Substitutions in a nanobody directed at a Fusarium inhibitor I9 domain-containing protein

The starting design was a 116-residue nanobody modelled against the strands and adjoining loops of an inhibitor I9 domain-containing protein from Fusarium. All structures and binding outcomes described here were computed, and none was measured.

Target sequence: MACQAPLLNDDLPSKDRVKDSYIVYLRPGYSLDDHANAIQGGLESHIDHVYSFIKEKVVYVAVSVDKTLLAAIRADPKVEKVEVQGSVNPAAA

Starting nanobody: QVQLVESGGGLVQPRGSLRLSCAASGFTISRNPMSWYRQAPGKEREMVSTIFRDGSLKNYSDSVKGRFTISRDNAKNTVYLHMNSLKPEDTAVYYCNADTGRGSPWGQGTQVTVSS

Numbering runs sequentially along each chain, not by an antibody scheme, and residues belong to the nanobody unless marked as the target's. In CDR2, F52 lay against target Y25, Y51, F53 and V59, while R53 and D54 formed salt bridges with target E83 and K81, respectively. CDR1 reached target L12, I23 and V88, and CDR3 met target V18, Y51 and V88. Each mutant was built on the best design so far, the reference, and its substitutions were kept only if it became the new reference.

In the model, S35P/T50L/R102N/S104V lowered binding relative to the starting design. T50 had rested on target Y51 and R102 on target V18. The mutant could not be placed reliably; proline, which lacks a backbone hydrogen-bond donor, may have disturbed the nanobody's fold.

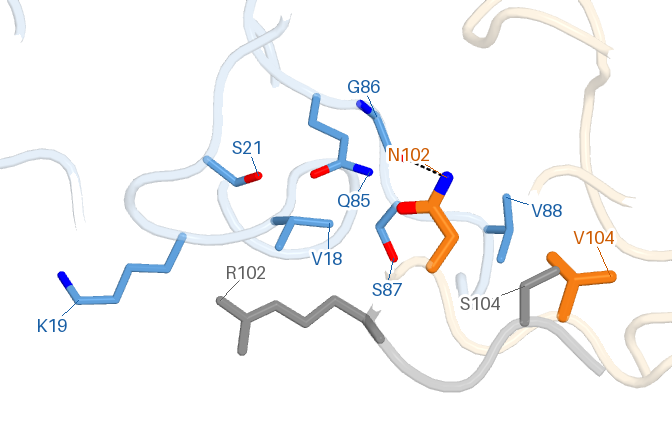
R102N and S104V near target V18 and V88, with old side chains gray, new ones orange and target residues blue. The close-ups each come from a single predicted structure, whose polar contacts are dashed; the text follows the consensus of the predictions, so the two can differ.

Our calculations indicated that F27L/L57I strongly disfavored complex formation. F27 had contacted target V88, and L57 target Y25, F53 and K57. Both substitutions preserved hydrophobic character, yet no dependable binding geometry emerged.

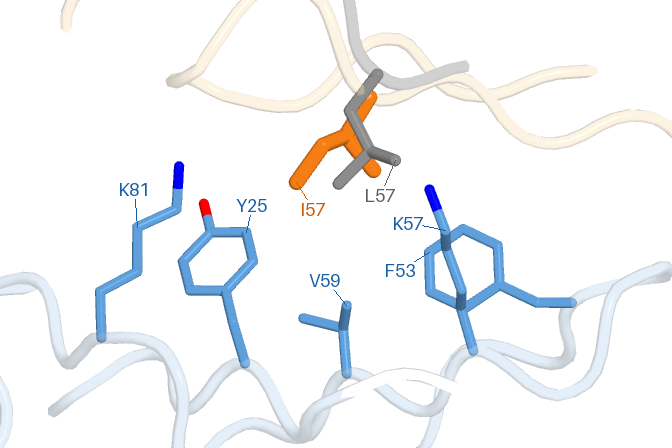
L57I beside target Y25, F53 and K57.

The predicted effect of F52P/L57V/T100A/G101R was highly unfavorable for binding. The new contacts were uncertain, but proline removed the ring that had met target Y25, Y51, F53 and V59, and valine shortened the nearby L57 side chain.

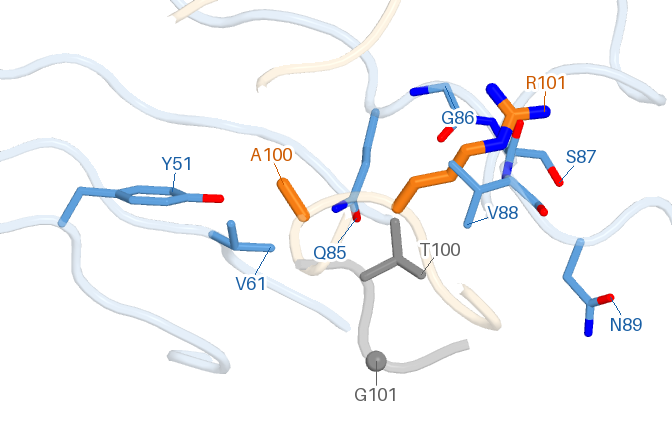
T100A and G101R near target Q85 and V88, with the mutant laid onto the earlier design's pose.

With T100S/G103D, predicted binding improved, and this mutant became the reference. Serine, lacking threonine's methyl group, gave up contact with target V88, which D103 only grazed. Elsewhere, M47 replaced F52 and L57 against target F53, and N59 reached target I54 but lost its hydrogen bond to target S52. These exchanges did not clearly explain the gain.

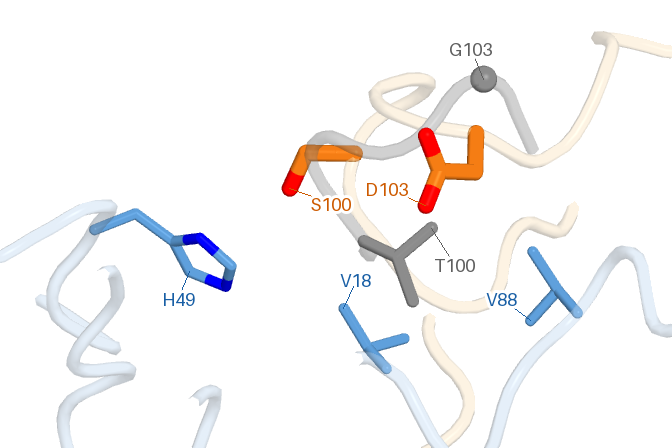
T100S and G103D near target V88, with the old binder laid onto the new pose.

Under N32R/N59S/D99E/P105K, the interface was predicted to strengthen, and all four were carried forward. D99 had by then only brushed target Q85 and V88, whereas E99 packed against and hydrogen-bonded to target Y51 and made a backbone hydrogen bond to target Q85. Its longer reach may have helped. R32 retained a hydrogen bond to the target G86 backbone, S59 bonded to the backbone of target S52 instead of F53, and K105 made no lasting contact.

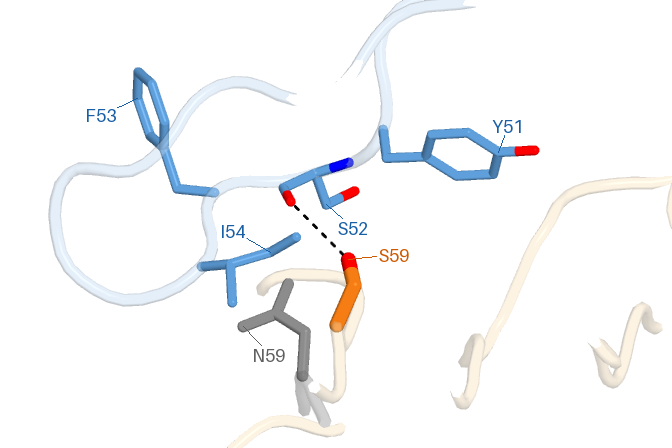
N59S beside target S52, F53 and I54.

The R53W/L57Y mutant performed far worse than the reference in the model. Y57 kept leucine's contacts with target Y25 and K57. W53 still met target L8 but lost target E83 and the hydrogen bond to target N9, suggesting that this polar, acidic site suited arginine better.

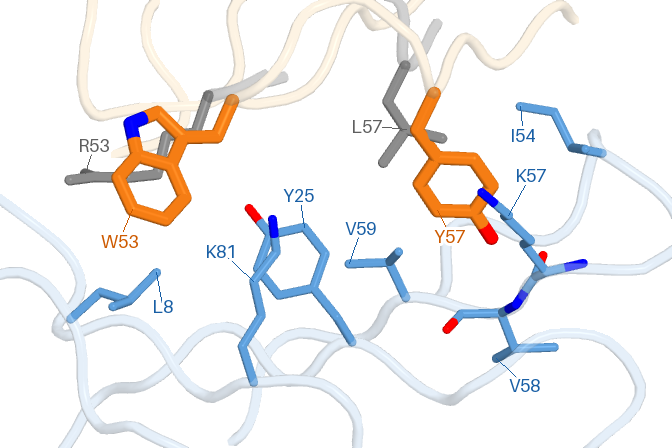
R53W and L57Y with target L8, Y25 and K57.

Computed binding fell sharply after R32T/F52Y. R32 had bonded to the target G86 backbone, and F52 had sat among target Y25, Y51 and V59. An added hydroxyl may have fitted that patch poorly, although no reliable complex was available to show it.

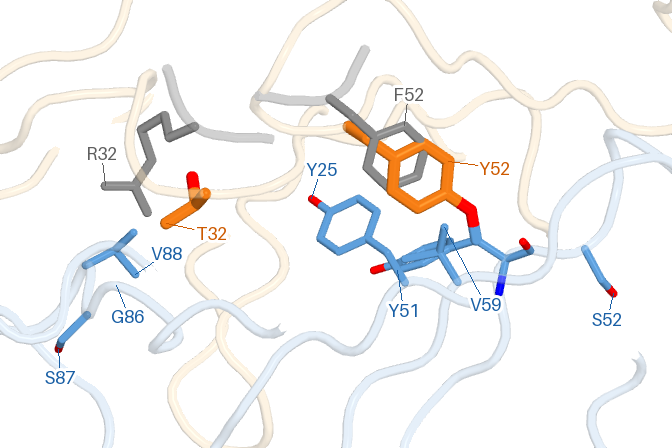
F52Y and R32T with target Y25, Y51, V59 and G86.

The calculations showed R32F/R102P favoring complex formation, and both entered the reference. F32 exchanged arginine's hydrogen bond for packing along target G86, S87 and V88, a loop plausibly suited to a flat, nonpolar ring. Position 102 had no stable contact before or after. R31 gained hydrogen bonds to target N9 and a salt bridge with target D11, while R53 released target L8 and N9.

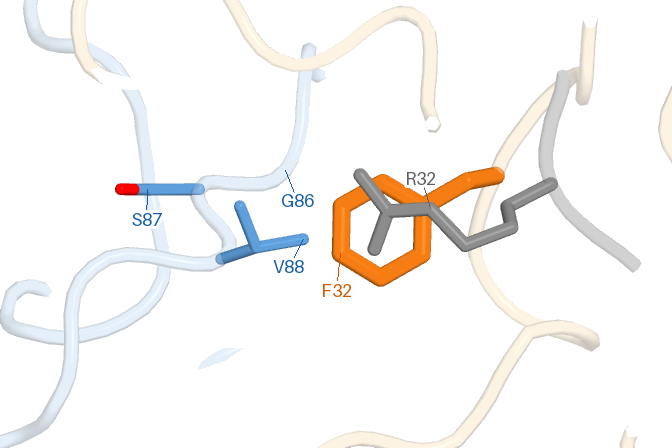
R32F beside target G86, S87 and V88.

F32W/G101N had a strongly unfavorable effect on modelled binding. The mutant's placement was unresolved. Tryptophan may have been too large for the target G86–V88 loop, or asparagine may have crowded target V18 and Q85, which glycine had skimmed.

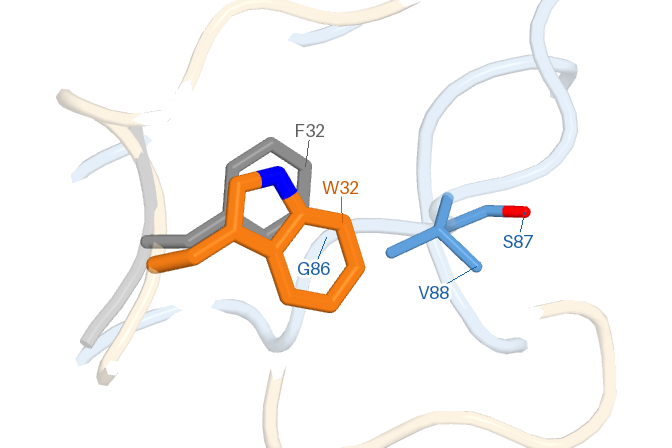
F32W beside target G86, S87 and V88.

For R31L/K58V, expected binding became much worse. L31 lost the hydrogen bonds to target N9 and the salt bridge with target D11, and only grazed target L12 and E83. V58 added just a faint contact with target F53, so the loss of arginine's polar network was the likelier cause.

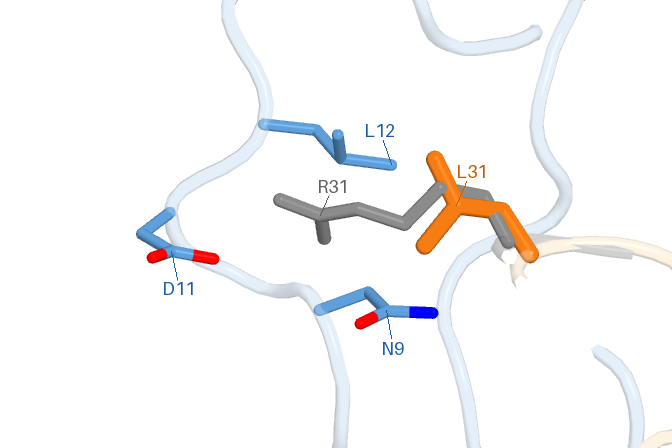
R31L near target N9, D11 and L12.

The interface was predicted to weaken greatly under T50V/E99F. Both new side chains still lay against target Y51, but phenylalanine could not hydrogen-bond to its hydroxyl, and the backbone bond to target Q85 disappeared. Nonpolar packing apparently did not compensate, nor did a new backbone bond from D103 to target N89.

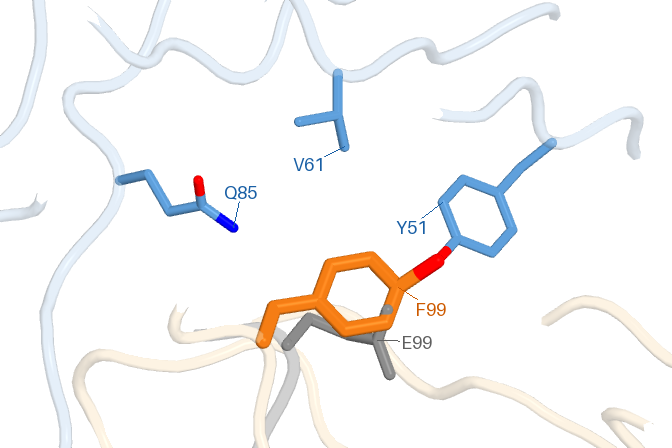
E99F among target Y51, V61 and Q85.

Against the target, F52L/A98K was computed to perform far below the reference. No credible arrangement was found. Leucine removed the aromatic ring facing target Y25 and Y51, and lysine introduced a long, charged chain where alanine had just reached the nonpolar target V88.

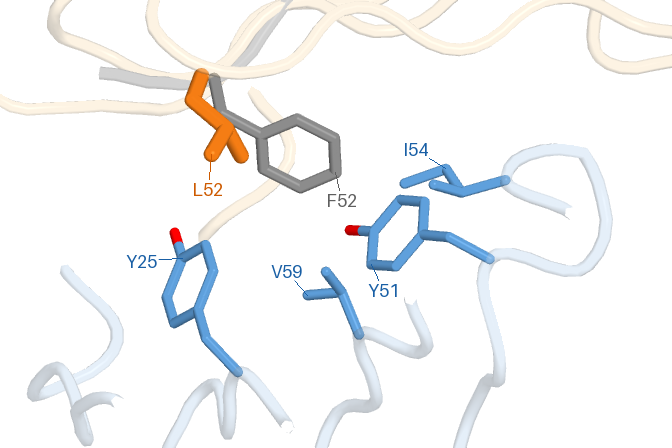
F52L near target Y25, Y51 and V59, with the mutant laid onto the earlier design's pose.

According to the model, binding dropped steeply after R31Q/F52L/D54Y/A98Y. Neutral glutamine could not preserve the salt bridge with target D11, and the F52 ring was again absent. With four changes and no trustworthy structure, the cause could not be assigned.

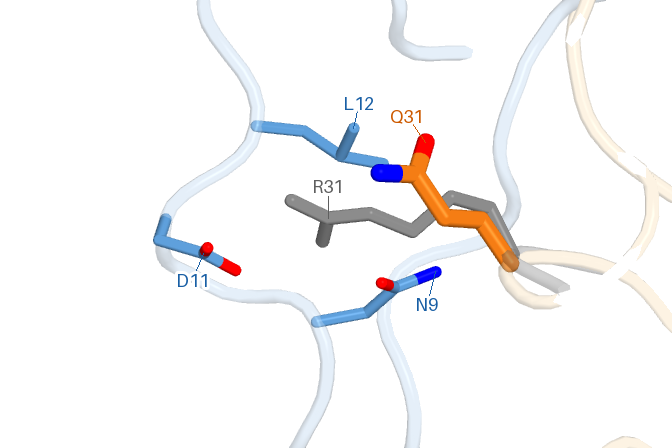
R31Q near target N9, D11 and L12, with the mutant laid onto the earlier design's pose.

Our calculations indicated that D54G/D103L heavily disfavored association. D54 and D103 had only lightly touched target K81 and N89, respectively, and their replacements made no persistent contact. Such small contact losses did not explain the size of the decline.

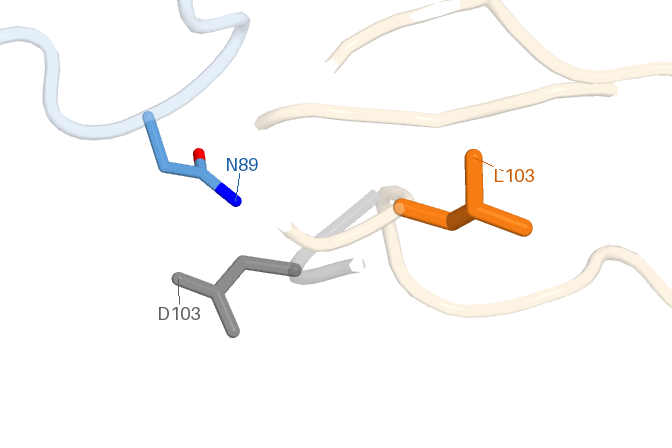
D103L near target N89.

The computed effect of F52M/D103H on binding was unfavorable. M52 kept target Y25 and picked up target F53 but left target Y51 and V59, while E99 lost its bonds to target Y51 and Q85. Disengagement from that tyrosine may have outweighed the gains, which included a hydrogen bond from H103 to target S87.

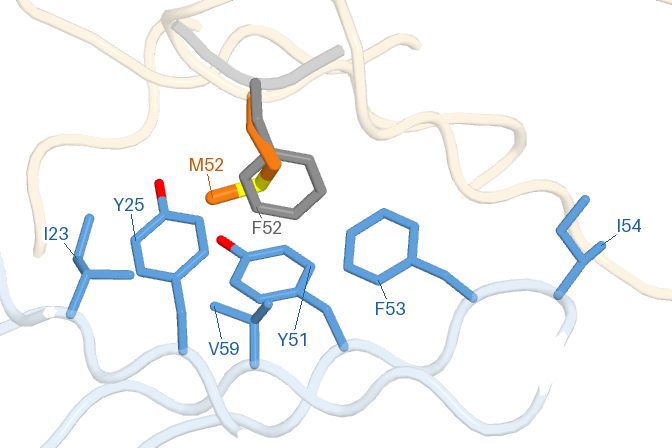
F52M among target Y25, Y51, F53 and V59.

With R31N/F32S/R53F/D54L, predicted binding worsened greatly. The substitutions removed the charges paired with target D11 and E83 and the ring lying along target G86–V88. Any of these could have mattered, and the mutant had no well-defined position on the target.

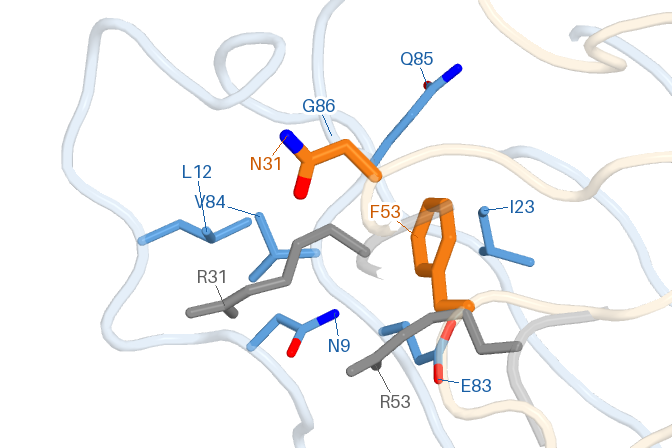
R53F and R31N near target N9, L12 and E83.

Under R31L/F52I/D54T/G101Y, a much weaker interface was predicted. New contacts could not be established. Leucine lacked the charge to pair with target D11, and branched isoleucine offered no flat face to target Y25 and Y51.

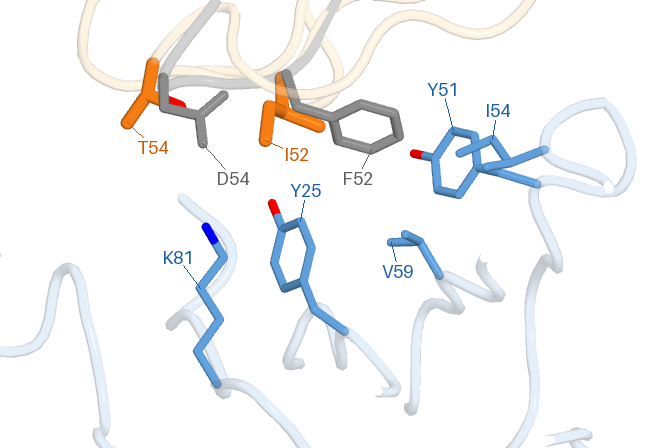
F52I and D54T near target Y25, Y51 and K81, with the mutant laid onto the earlier design's pose.

The F27I/S59P mutant outperformed the reference in the model and replaced it. S59 had contacted target F53, and P59 covered both target F53 and I54, a hydrophobic pair that may suit its nonpolar ring. I27 met target V88 more lightly than phenylalanine had. Elsewhere, P102 settled against target V18 and V63, while T50 left target Y51, so the gain need not have been purely local.

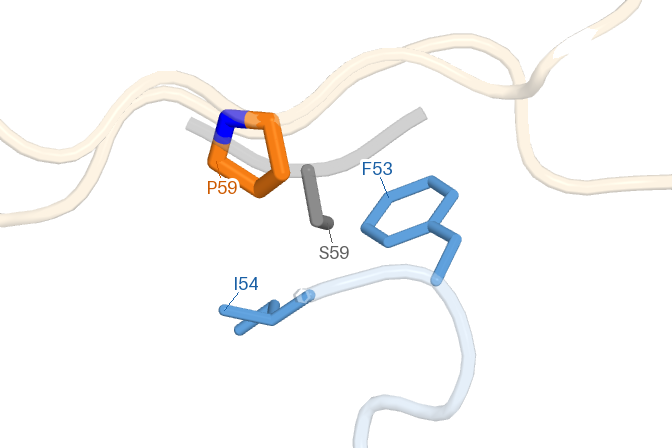
S59P beside target F53 and I54.

Modelled binding declined sharply after R31K/F52N. Lysine kept the charge facing target D11 but had less hydrogen-bonding capacity, and small, polar asparagine replaced the ring contacting target Y25, Y51, I54 and V59. The geometry was too uncertain to separate these effects.

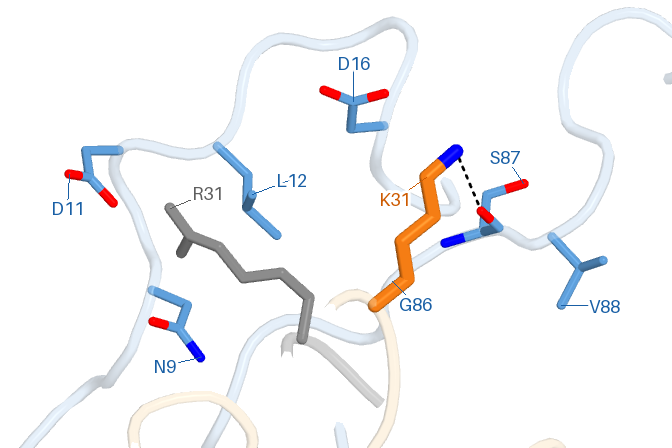
R31K near target N9, D11 and L12.

The best design overall carried F27I/N32F/N59P/D99E/T100S/R102P/G103D/P105K. It was predicted to bind far better than the starting design, with a confidently modelled interface.

Final nanobody: QVQLVESGGGLVQPRGSLRLSCAASGITISRFPMSWYRQAPGKEREMVSTIFRDGSLKPYSDSVKGRFTISRDNAKNTVYLHMNSLKPEDTAVYYCNAESGPDSKWGQGTQVTVSS

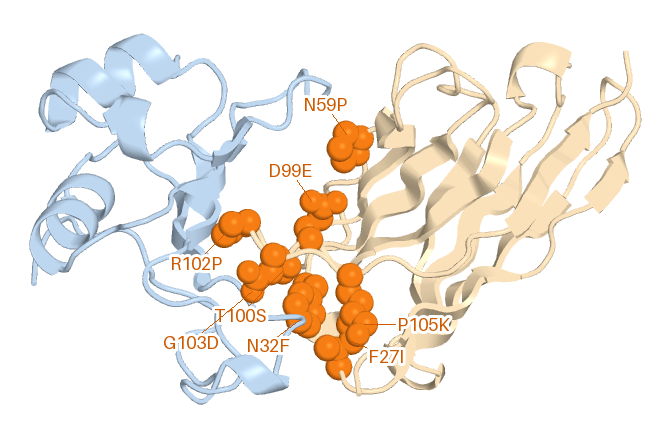
The final complex, with the target pale blue, the nanobody pale orange and side chains that differ from the start as orange spheres.

No substitution was tested alone, so the preferences at individual positions remained inferences. The predictions favored a hydrophobic center, with phenylalanine at 52 against target Y25, Y51, I54 and V59, flanked by M47, leucine at 57 and proline at 59. They also favored phenylalanine at 32 along target G86–V88 and proline at 102 against target V18 and V63. Around these they favored matched polar partners: arginine at 31 for target N9 and D11, arginine at 53 for target E83, aspartate at 54 for target K81, and glutamate at 99 for the hydroxyl of target Y51.

Every mutant that replaced R31, F52, R53, D54 or L57 was predicted to bind worse, even when the replacement was chemically similar. The predictions therefore argued against altering the ring at 52, enlarging or removing the ring at 32, and trading the charged contacts for hydrophobic bulk.